Researcher: A cysteine sits among the charged and greasy side chains of this site, on a plasmid stabilization system protein from Spirochaetales.

The target is MAYEVKLLKRSRIDIDEICQYKSQFYPGTVDRFLDKLEKELNSIADNPFICPEYYGNKKYHRLLVQDYLVFYRIFETAKTVRVYRILNGKRDIPAILS

The starting minibinder is QSSEELRRLIRSMRRFIGRYNRARRQGNRGATQLFMNVIRYFYRRIRELEDDGNEEVDEVFREFREILASSGEDKEDAEEDAEEAAQ

Here is the predicted structure of the unmutated complex.
Amino acid sequence: MAYEVKLLKRSRIDIDEICQYKSQFYPGTVDRFLDKLEKELNSIADNPFICPEYYGNKKYHRLLVQDYLVFYRIFETAKTVRVYRILNGKRDIPAILS
Amino acid sequence: QSSEELRRLIRSMRRFIGRYNRARRQGNRGATQLFMNVIRYFYRRIRELEDDGNEEVDEVFREFREILASSGEDKEDAEEDAEEAAQ
């Protein structure tokens, strides 16, 4: 049985900010990002252990979607994956995830 | 120009409503959360451009309110997002 993926409130705000940013560019840029994000979220729902642990805090795993890193935790007993943040990989991740 | 942008936003909102409905039927909670968040984003963008007298806007906003009413999401979060977008 697949894991249930839950987007926590802060990660939903992150997605809104990404959509706002990308909407200023090429038409379809938002759609393309969301298509890839959906595909990758479905992949970790099927097997959340396919993505490496984040070395800066090993309770997180990190999934790459375009230029963004999706930080999530695995809760095996509940069969859930909780997505905490979705951040541009060029940002100061340790300061943000502290 | 702004008329073309509005039509594009409406098409996107409808597309993601359809994707939301499919994900919900499949029991894919992660995808339903993702697509609801995206629908709210397009709702706010459309509100910024035009809000009265457009029949296509009225139709897609009605469909959005229907899925909000049937949603399994936290009611407080949905109300906050809808109120923010209405401003």

Modeller: Every structure and outcome here is computed, with nothing measured in an assay. The binder's second helix runs from the target's strand at Val5 across its helices to Cys19, with the binder's first and fourth helices on the flanks.

Researcher: Would L34M, in that second helix, be a step backward for this binder?

Modeller: Yes, predicted binding worsens. The binder's Leu34 rests against target Ile15 and Glu38. Methionine keeps Glu38 and reaches Leu7 and Leu37, but leaves Ile15. A branched side chain probably fits here better than a flexible one.

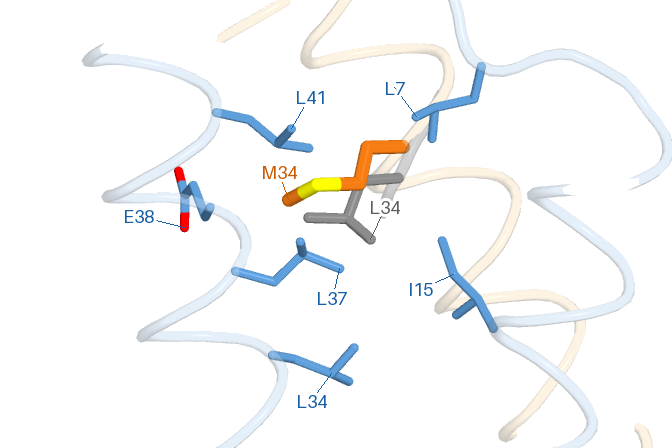
L34M near target Leu7, Ile15, Leu37 and Glu38, with the old side chain gray, the new one orange and target residues blue. Each close-up shows one of several predicted models, with close polar atoms joined by dashes; only those that persist from model to model count as bonds in the text.

Researcher: How would you describe the impact of F35D, next door?

Modeller: Strongly negative, the prediction says. The binder's Phe35 lies against target Glu38. Aspartate replaces that broad contact with a negative charge beside another, which likely repels. Binder hydrogen bonds to target Asn42 and Ser23 also disappear.

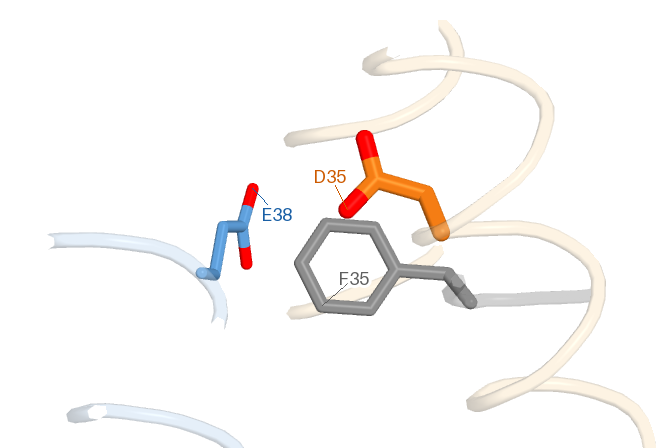
F35D beside target Glu38.

Researcher: I need a binder at least as good as the incumbent, our best so far. Does N37V clear that bar?

Modeller: Yes, and it is predicted to surpass it by far. Asn37, in the binder's second helix, touches target Arg12 and hydrogen-bonds to its backbone. Valine gives up that bond but nestles against Arg12, Ile15 and Asp16, suggesting that a snug nonpolar fit is worth more here. This mutant becomes the incumbent.

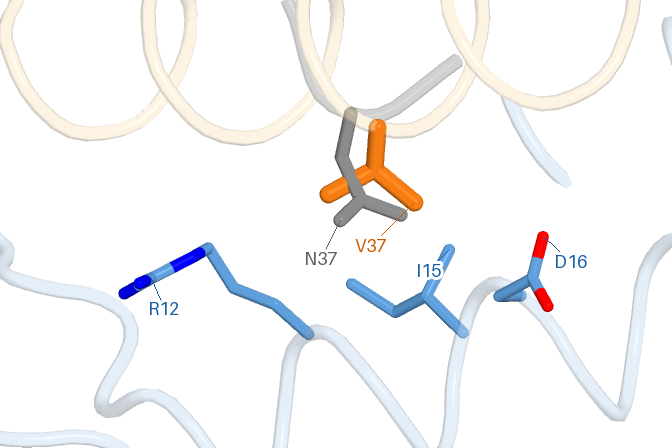
N37V among target Arg12, Ile15 and Asp16.

Researcher: Would E84P, in the fourth helix, set us back?

Modeller: No, the predictions look more like standing still. The binder's Glu84 touches target Leu8, pairs with Arg82 and hydrogen-bonds to Tyr84. Proline instead leans on Phe75 and Arg82. It usually disrupts helices, but may be tolerated this near the chain's end. The incumbent stays.

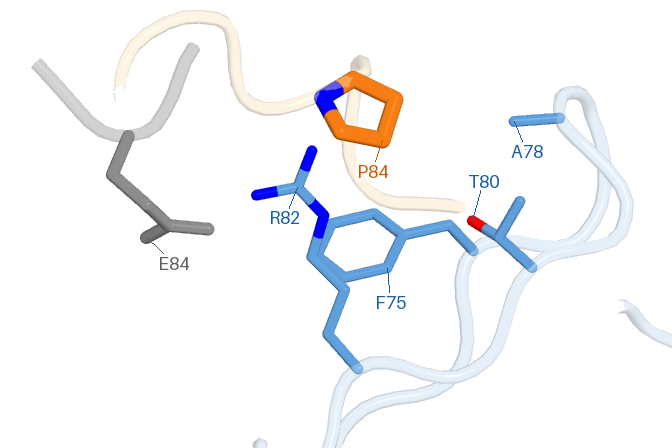
E84P near target Phe75 and Arg82, with the old binder laid onto the new pose.

Researcher: What is the impact of R29D?

Modeller: Negligible, by prediction. Arg29, at the start of the binder's second helix, touches target Glu4 and Lys6, bringing like charges together at the lysine. Aspartate moves that conflict to Glu4, while binder Gln33 gains a hydrogen bond to target Val5's backbone. Perhaps neither charge is ideal beside this mixed pair.

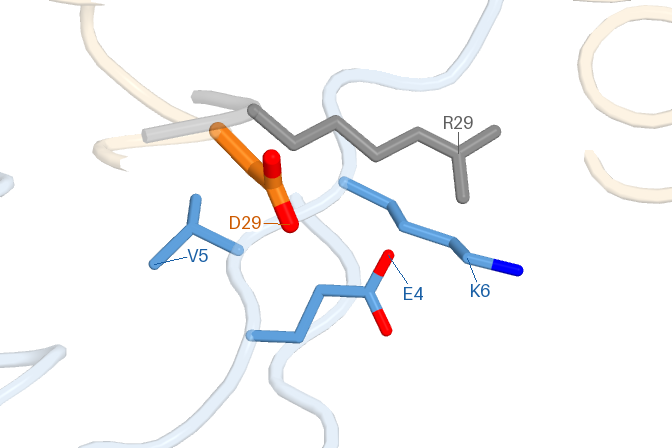
R29D beside target Glu4, Val5 and Lys6.

Researcher: Does E73L measure up to the incumbent?

Modeller: Yes, it matches it in predicted binding. Glu73, in the binder's fourth helix, forms a salt bridge with target Arg12. Leucine makes no lasting contact, and binder Glu80 loses its bridge to Arg12 too. These pairings seem to add little, possibly because water competes for them.

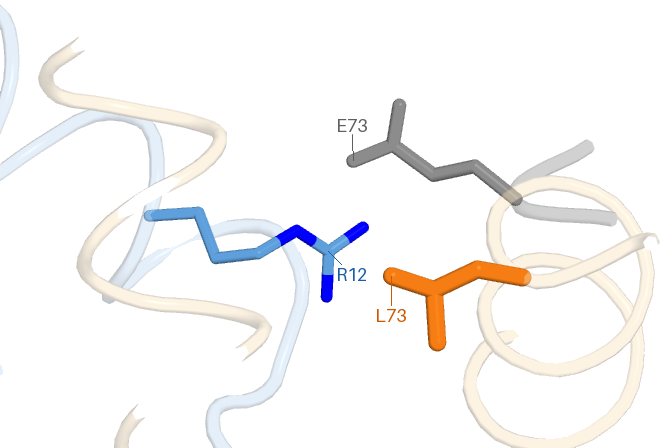
E73L near target Arg12.

Researcher: Would V37W be a step backward?

Modeller: Yes, a long one in the predictions. Tryptophan touches target Arg12 and Asp16 and hydrogen-bonds to Arg12's backbone, but loses valine's contact with Ile15. The binder's Leu34 comes off Ile15 as well, so the large ring probably disturbs the surrounding fit.

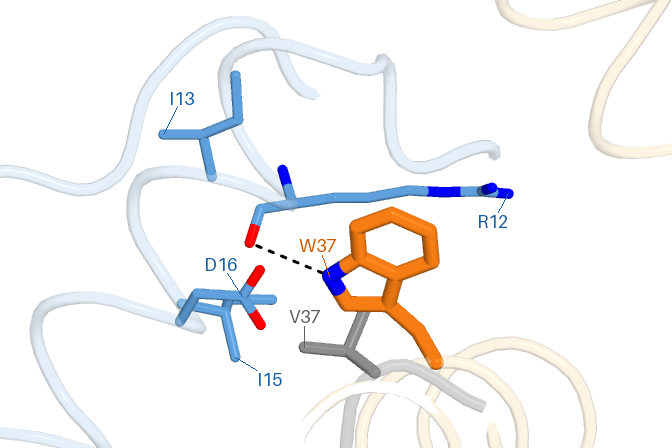
V37W among target Arg12, Ile15 and Asp16.

Researcher: How would you describe the effect of Q33W?

Modeller: Negative, going by the model. Gln33, in the binder's second helix, lies against target Leu7 and hydrogen-bonds to its backbone. Tryptophan spreads across Lys6, Leu7 and Arg12 without that bond. The broader contact apparently cannot replace a polar link to the strand.

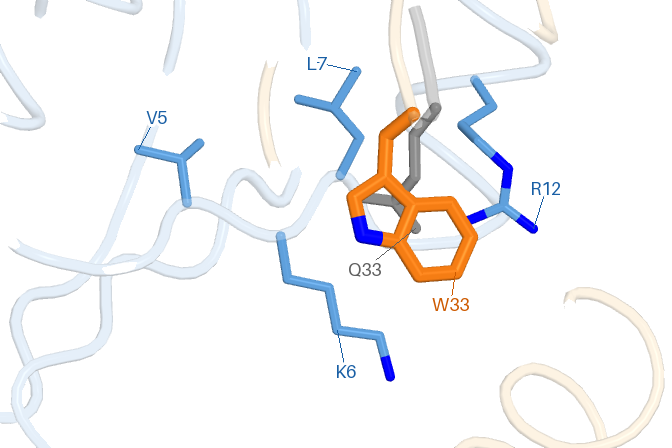
Q33W beside target Lys6, Leu7 and Arg12.

Researcher: Does Q33N clear the bar?

Modeller: No, it is predicted to fall far short. Asparagine keeps the amide but is a carbon shorter. It only grazes target Val5 and Leu7, and the backbone bond is gone, as is binder Asn28's bond to target Asn42. The position seems to need both glutamine's amide and its reach.

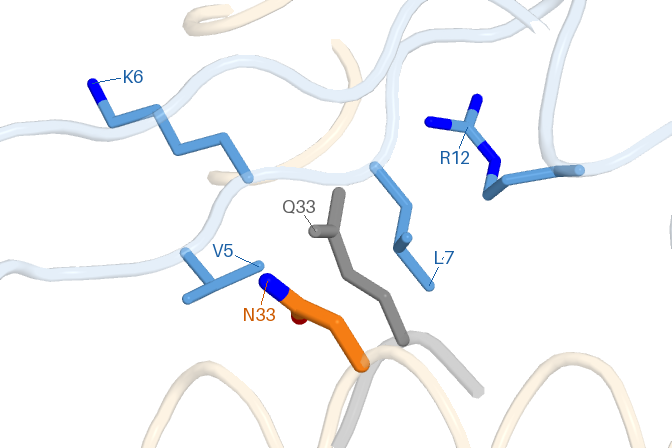
Q33N near target Val5 and Leu7.

Researcher: Would R45T cost us anything?

Modeller: No, expected binding stands about still. Arg45, late in the binder's second helix, just brushes target Gln20, and threonine makes no stable contact. There was presumably little to lose.

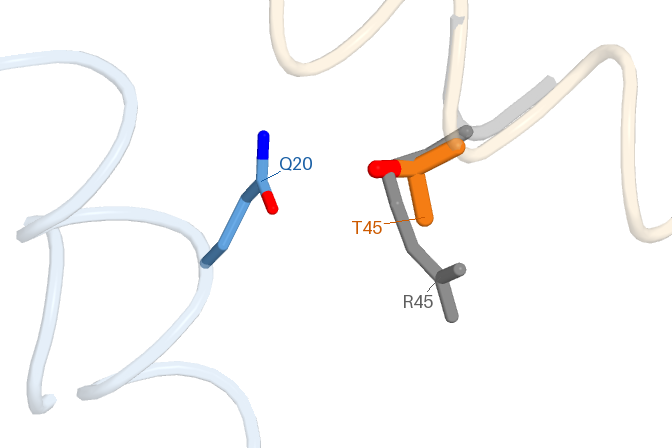
R45T near target Gln20.

Researcher: What impact does E84Q have?

Modeller: Next to none is predicted. Glutamine drops the binder's salt bridge to target Arg82 and its hydrogen bond to Tyr84, leaving a faint touch on Leu8. Taken with the proline mutant, this suggests that Glu84 looks busier than it is useful.

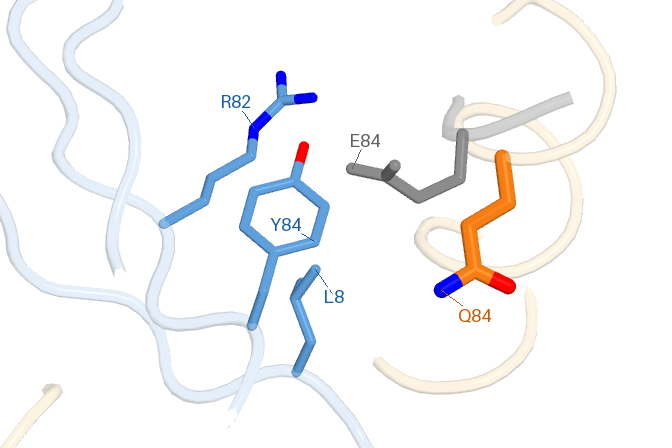
E84Q near target Leu8, Arg82 and Tyr84.

Researcher: Is R19Q at least as good as the incumbent?

Modeller: Yes, it draws level in the predictions. Arg19, in the binder's first helix, bridges to target Asp35 and Glu38, which glutamine scarcely reaches. Binder Arg15 picks up Asp35 and binder Ser12 bonds to target Asp31, which may compensate.

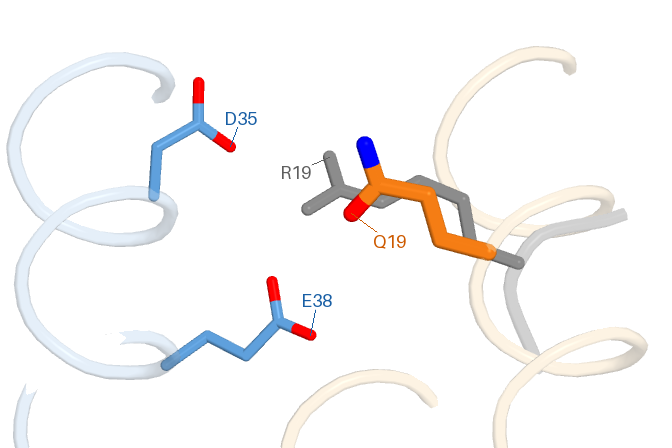
R19Q near target Asp35 and Glu38.

Researcher: Would R45Q be a step backward?

Modeller: No, predicted binding hardly moves. Glutamine turns the binder's glancing contact with target Gln20 into a hydrogen bond. A bond at the rim may merely replace one to water, and the change is not carried forward.

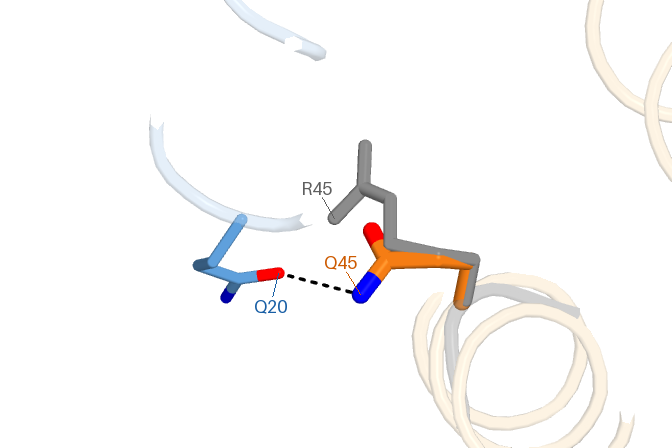
R45Q beside target Gln20.

Researcher: How would you rate the impact of D77N?

Modeller: Negligible, as modelled. Asp77, in the binder's fourth helix, loses its salt bridge to target Arg12, although asparagine still rests against it. Nearby, binder Asp81 touches target Lys9 as Glu80 lets go. This flank appears able to swap partners cheaply.

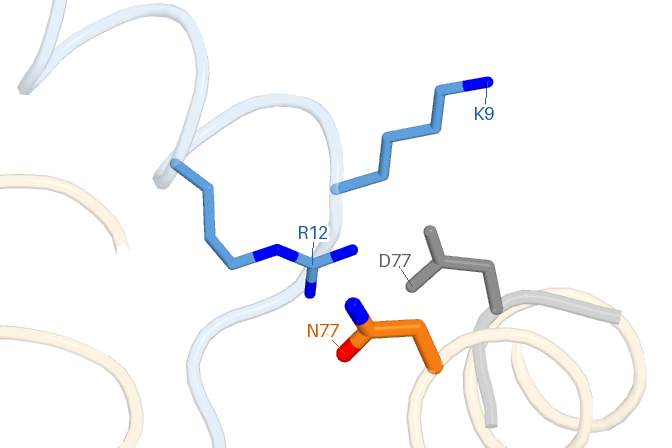
D77N near target Lys9 and Arg12.

Researcher: Does R19N meet the incumbent's standard?

Modeller: Yes, the model has them about even. Asparagine gives up the bridges to target Asp35 and Glu38 and holds no contact of its own. As with glutamine, binder Arg15 takes up Asp35, so a neighbour may be covering the loss.

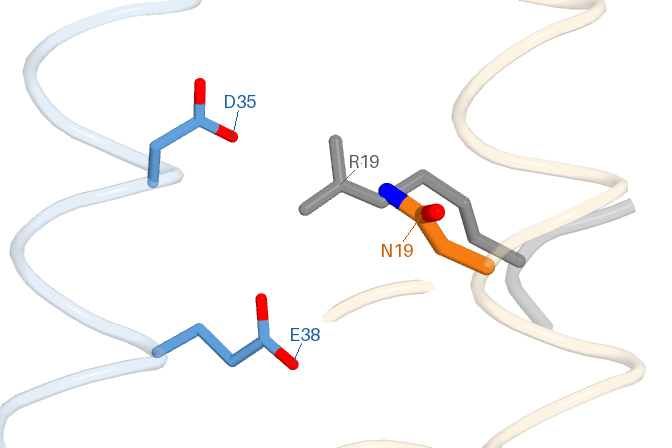
R19N near target Asp35 and Glu38.

Researcher: Would E83N lose ground?

Modeller: No, it is expected to hold its place. Glu83, in the binder's fourth helix, pairs with target Arg82, whereas asparagine finds no regular partner. Binder Glu80 gains a bridge to target Lys6 while Asp77 loses its bridge to Arg12. The reshuffling seems to even out.

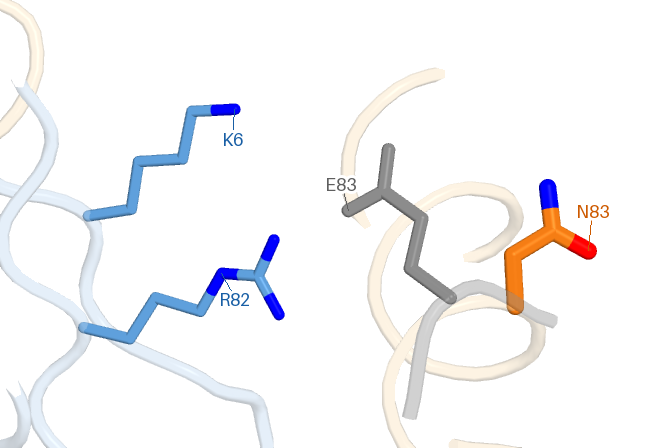
E83N near target Lys6 and Arg82.

Researcher: How would you describe the impact of V37Y?

Modeller: Sharply negative, according to the model. Tyrosine keeps target Arg12 but loses valine's contacts with Ile15 and Asp16. As with tryptophan, the binder's Leu34 leaves Ile15 and meets Leu7. An aromatic ring is probably too big for this space.

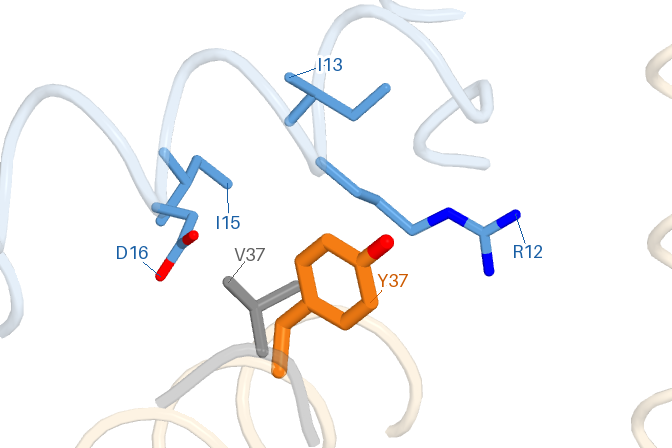
V37Y among target Arg12, Ile15 and Asp16.

Researcher: Does V37L clear the bar?

Modeller: No, its predicted binding falls a long way short. Leucine touches target Arg12 and Ile15 but misses Asp16, and the binder's Leu34 again loses Ile15. Being nonpolar is evidently not enough: even one extra carbon and a shifted branch seem to spoil the fit.

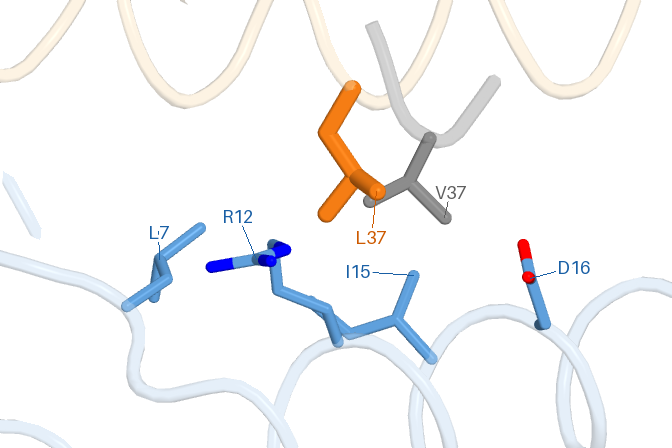
V37L near target Leu7, Arg12, Ile15 and Asp16.

Researcher: Would Y41F be a step backward?

Modeller: No, a predicted step forward. Tyr41, in the binder's second helix, lies on target Cys19 and Gln20 and hydrogen-bonds to Ser23. Phenylalanine lacks the hydroxyl but rests against all of them, and binder Arg45 now bonds to Ser23. The plain ring may be easier to bury while a neighbour supplies the polar contact. This mutant becomes the incumbent.

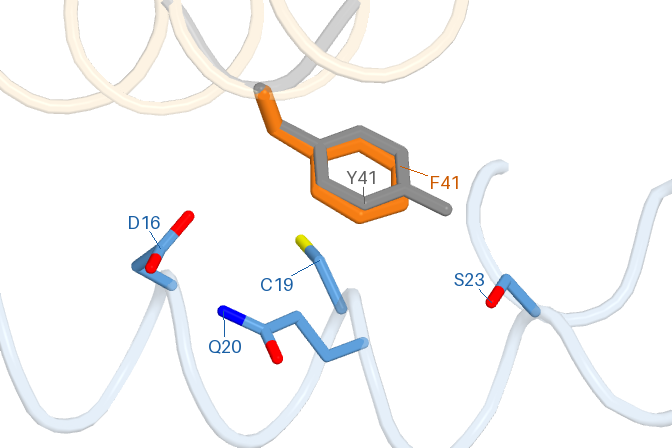
Y41F beside target Cys19, Gln20 and Ser23.

Researcher: Which design comes out best overall?

Modeller: The one carrying N37V+Y41F, which is predicted to bind far better than the start, with a confidently modelled interface.

Its sequence is QSSEELRRLIRSMRRFIGRYNRARRQGNRGATQLFMVVIRFFYRRIRELEDDGNEEVDEVFREFREILASSGEDKEDAEEDAEEAAQ

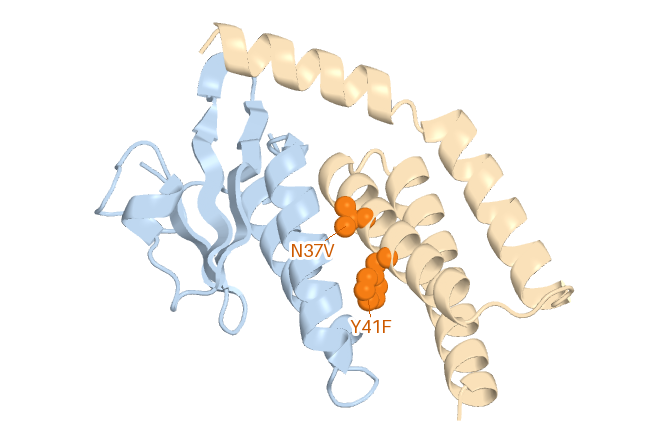
The whole final complex, with the target pale blue, the binder pale orange and side chains that differ from the start as orange spheres.

Researcher: So what does this target want from a binder?

Modeller: The predictions favor a closely fitted second helix. They prefer compact valine at binder position 37, against target Arg12, Ile15 and Asp16, and phenylalanine at 41, over Cys19. They also favor keeping glutamine at 33 to reach the backbone of target Leu7, leucine at 34 against Ile15, and phenylalanine at 35 against Glu38.

They argue against larger side chains at binder position 37, a shorter amide or bulky ring at 33, methionine at 34 and a negative charge at 35. The charged binder residues at 19, 29, 45, 73, 77, 83 and 84 each tolerate the replacements tried, though only one at a time. For predicted binding, shape along the central helix matters more than any single salt bridge tested around it.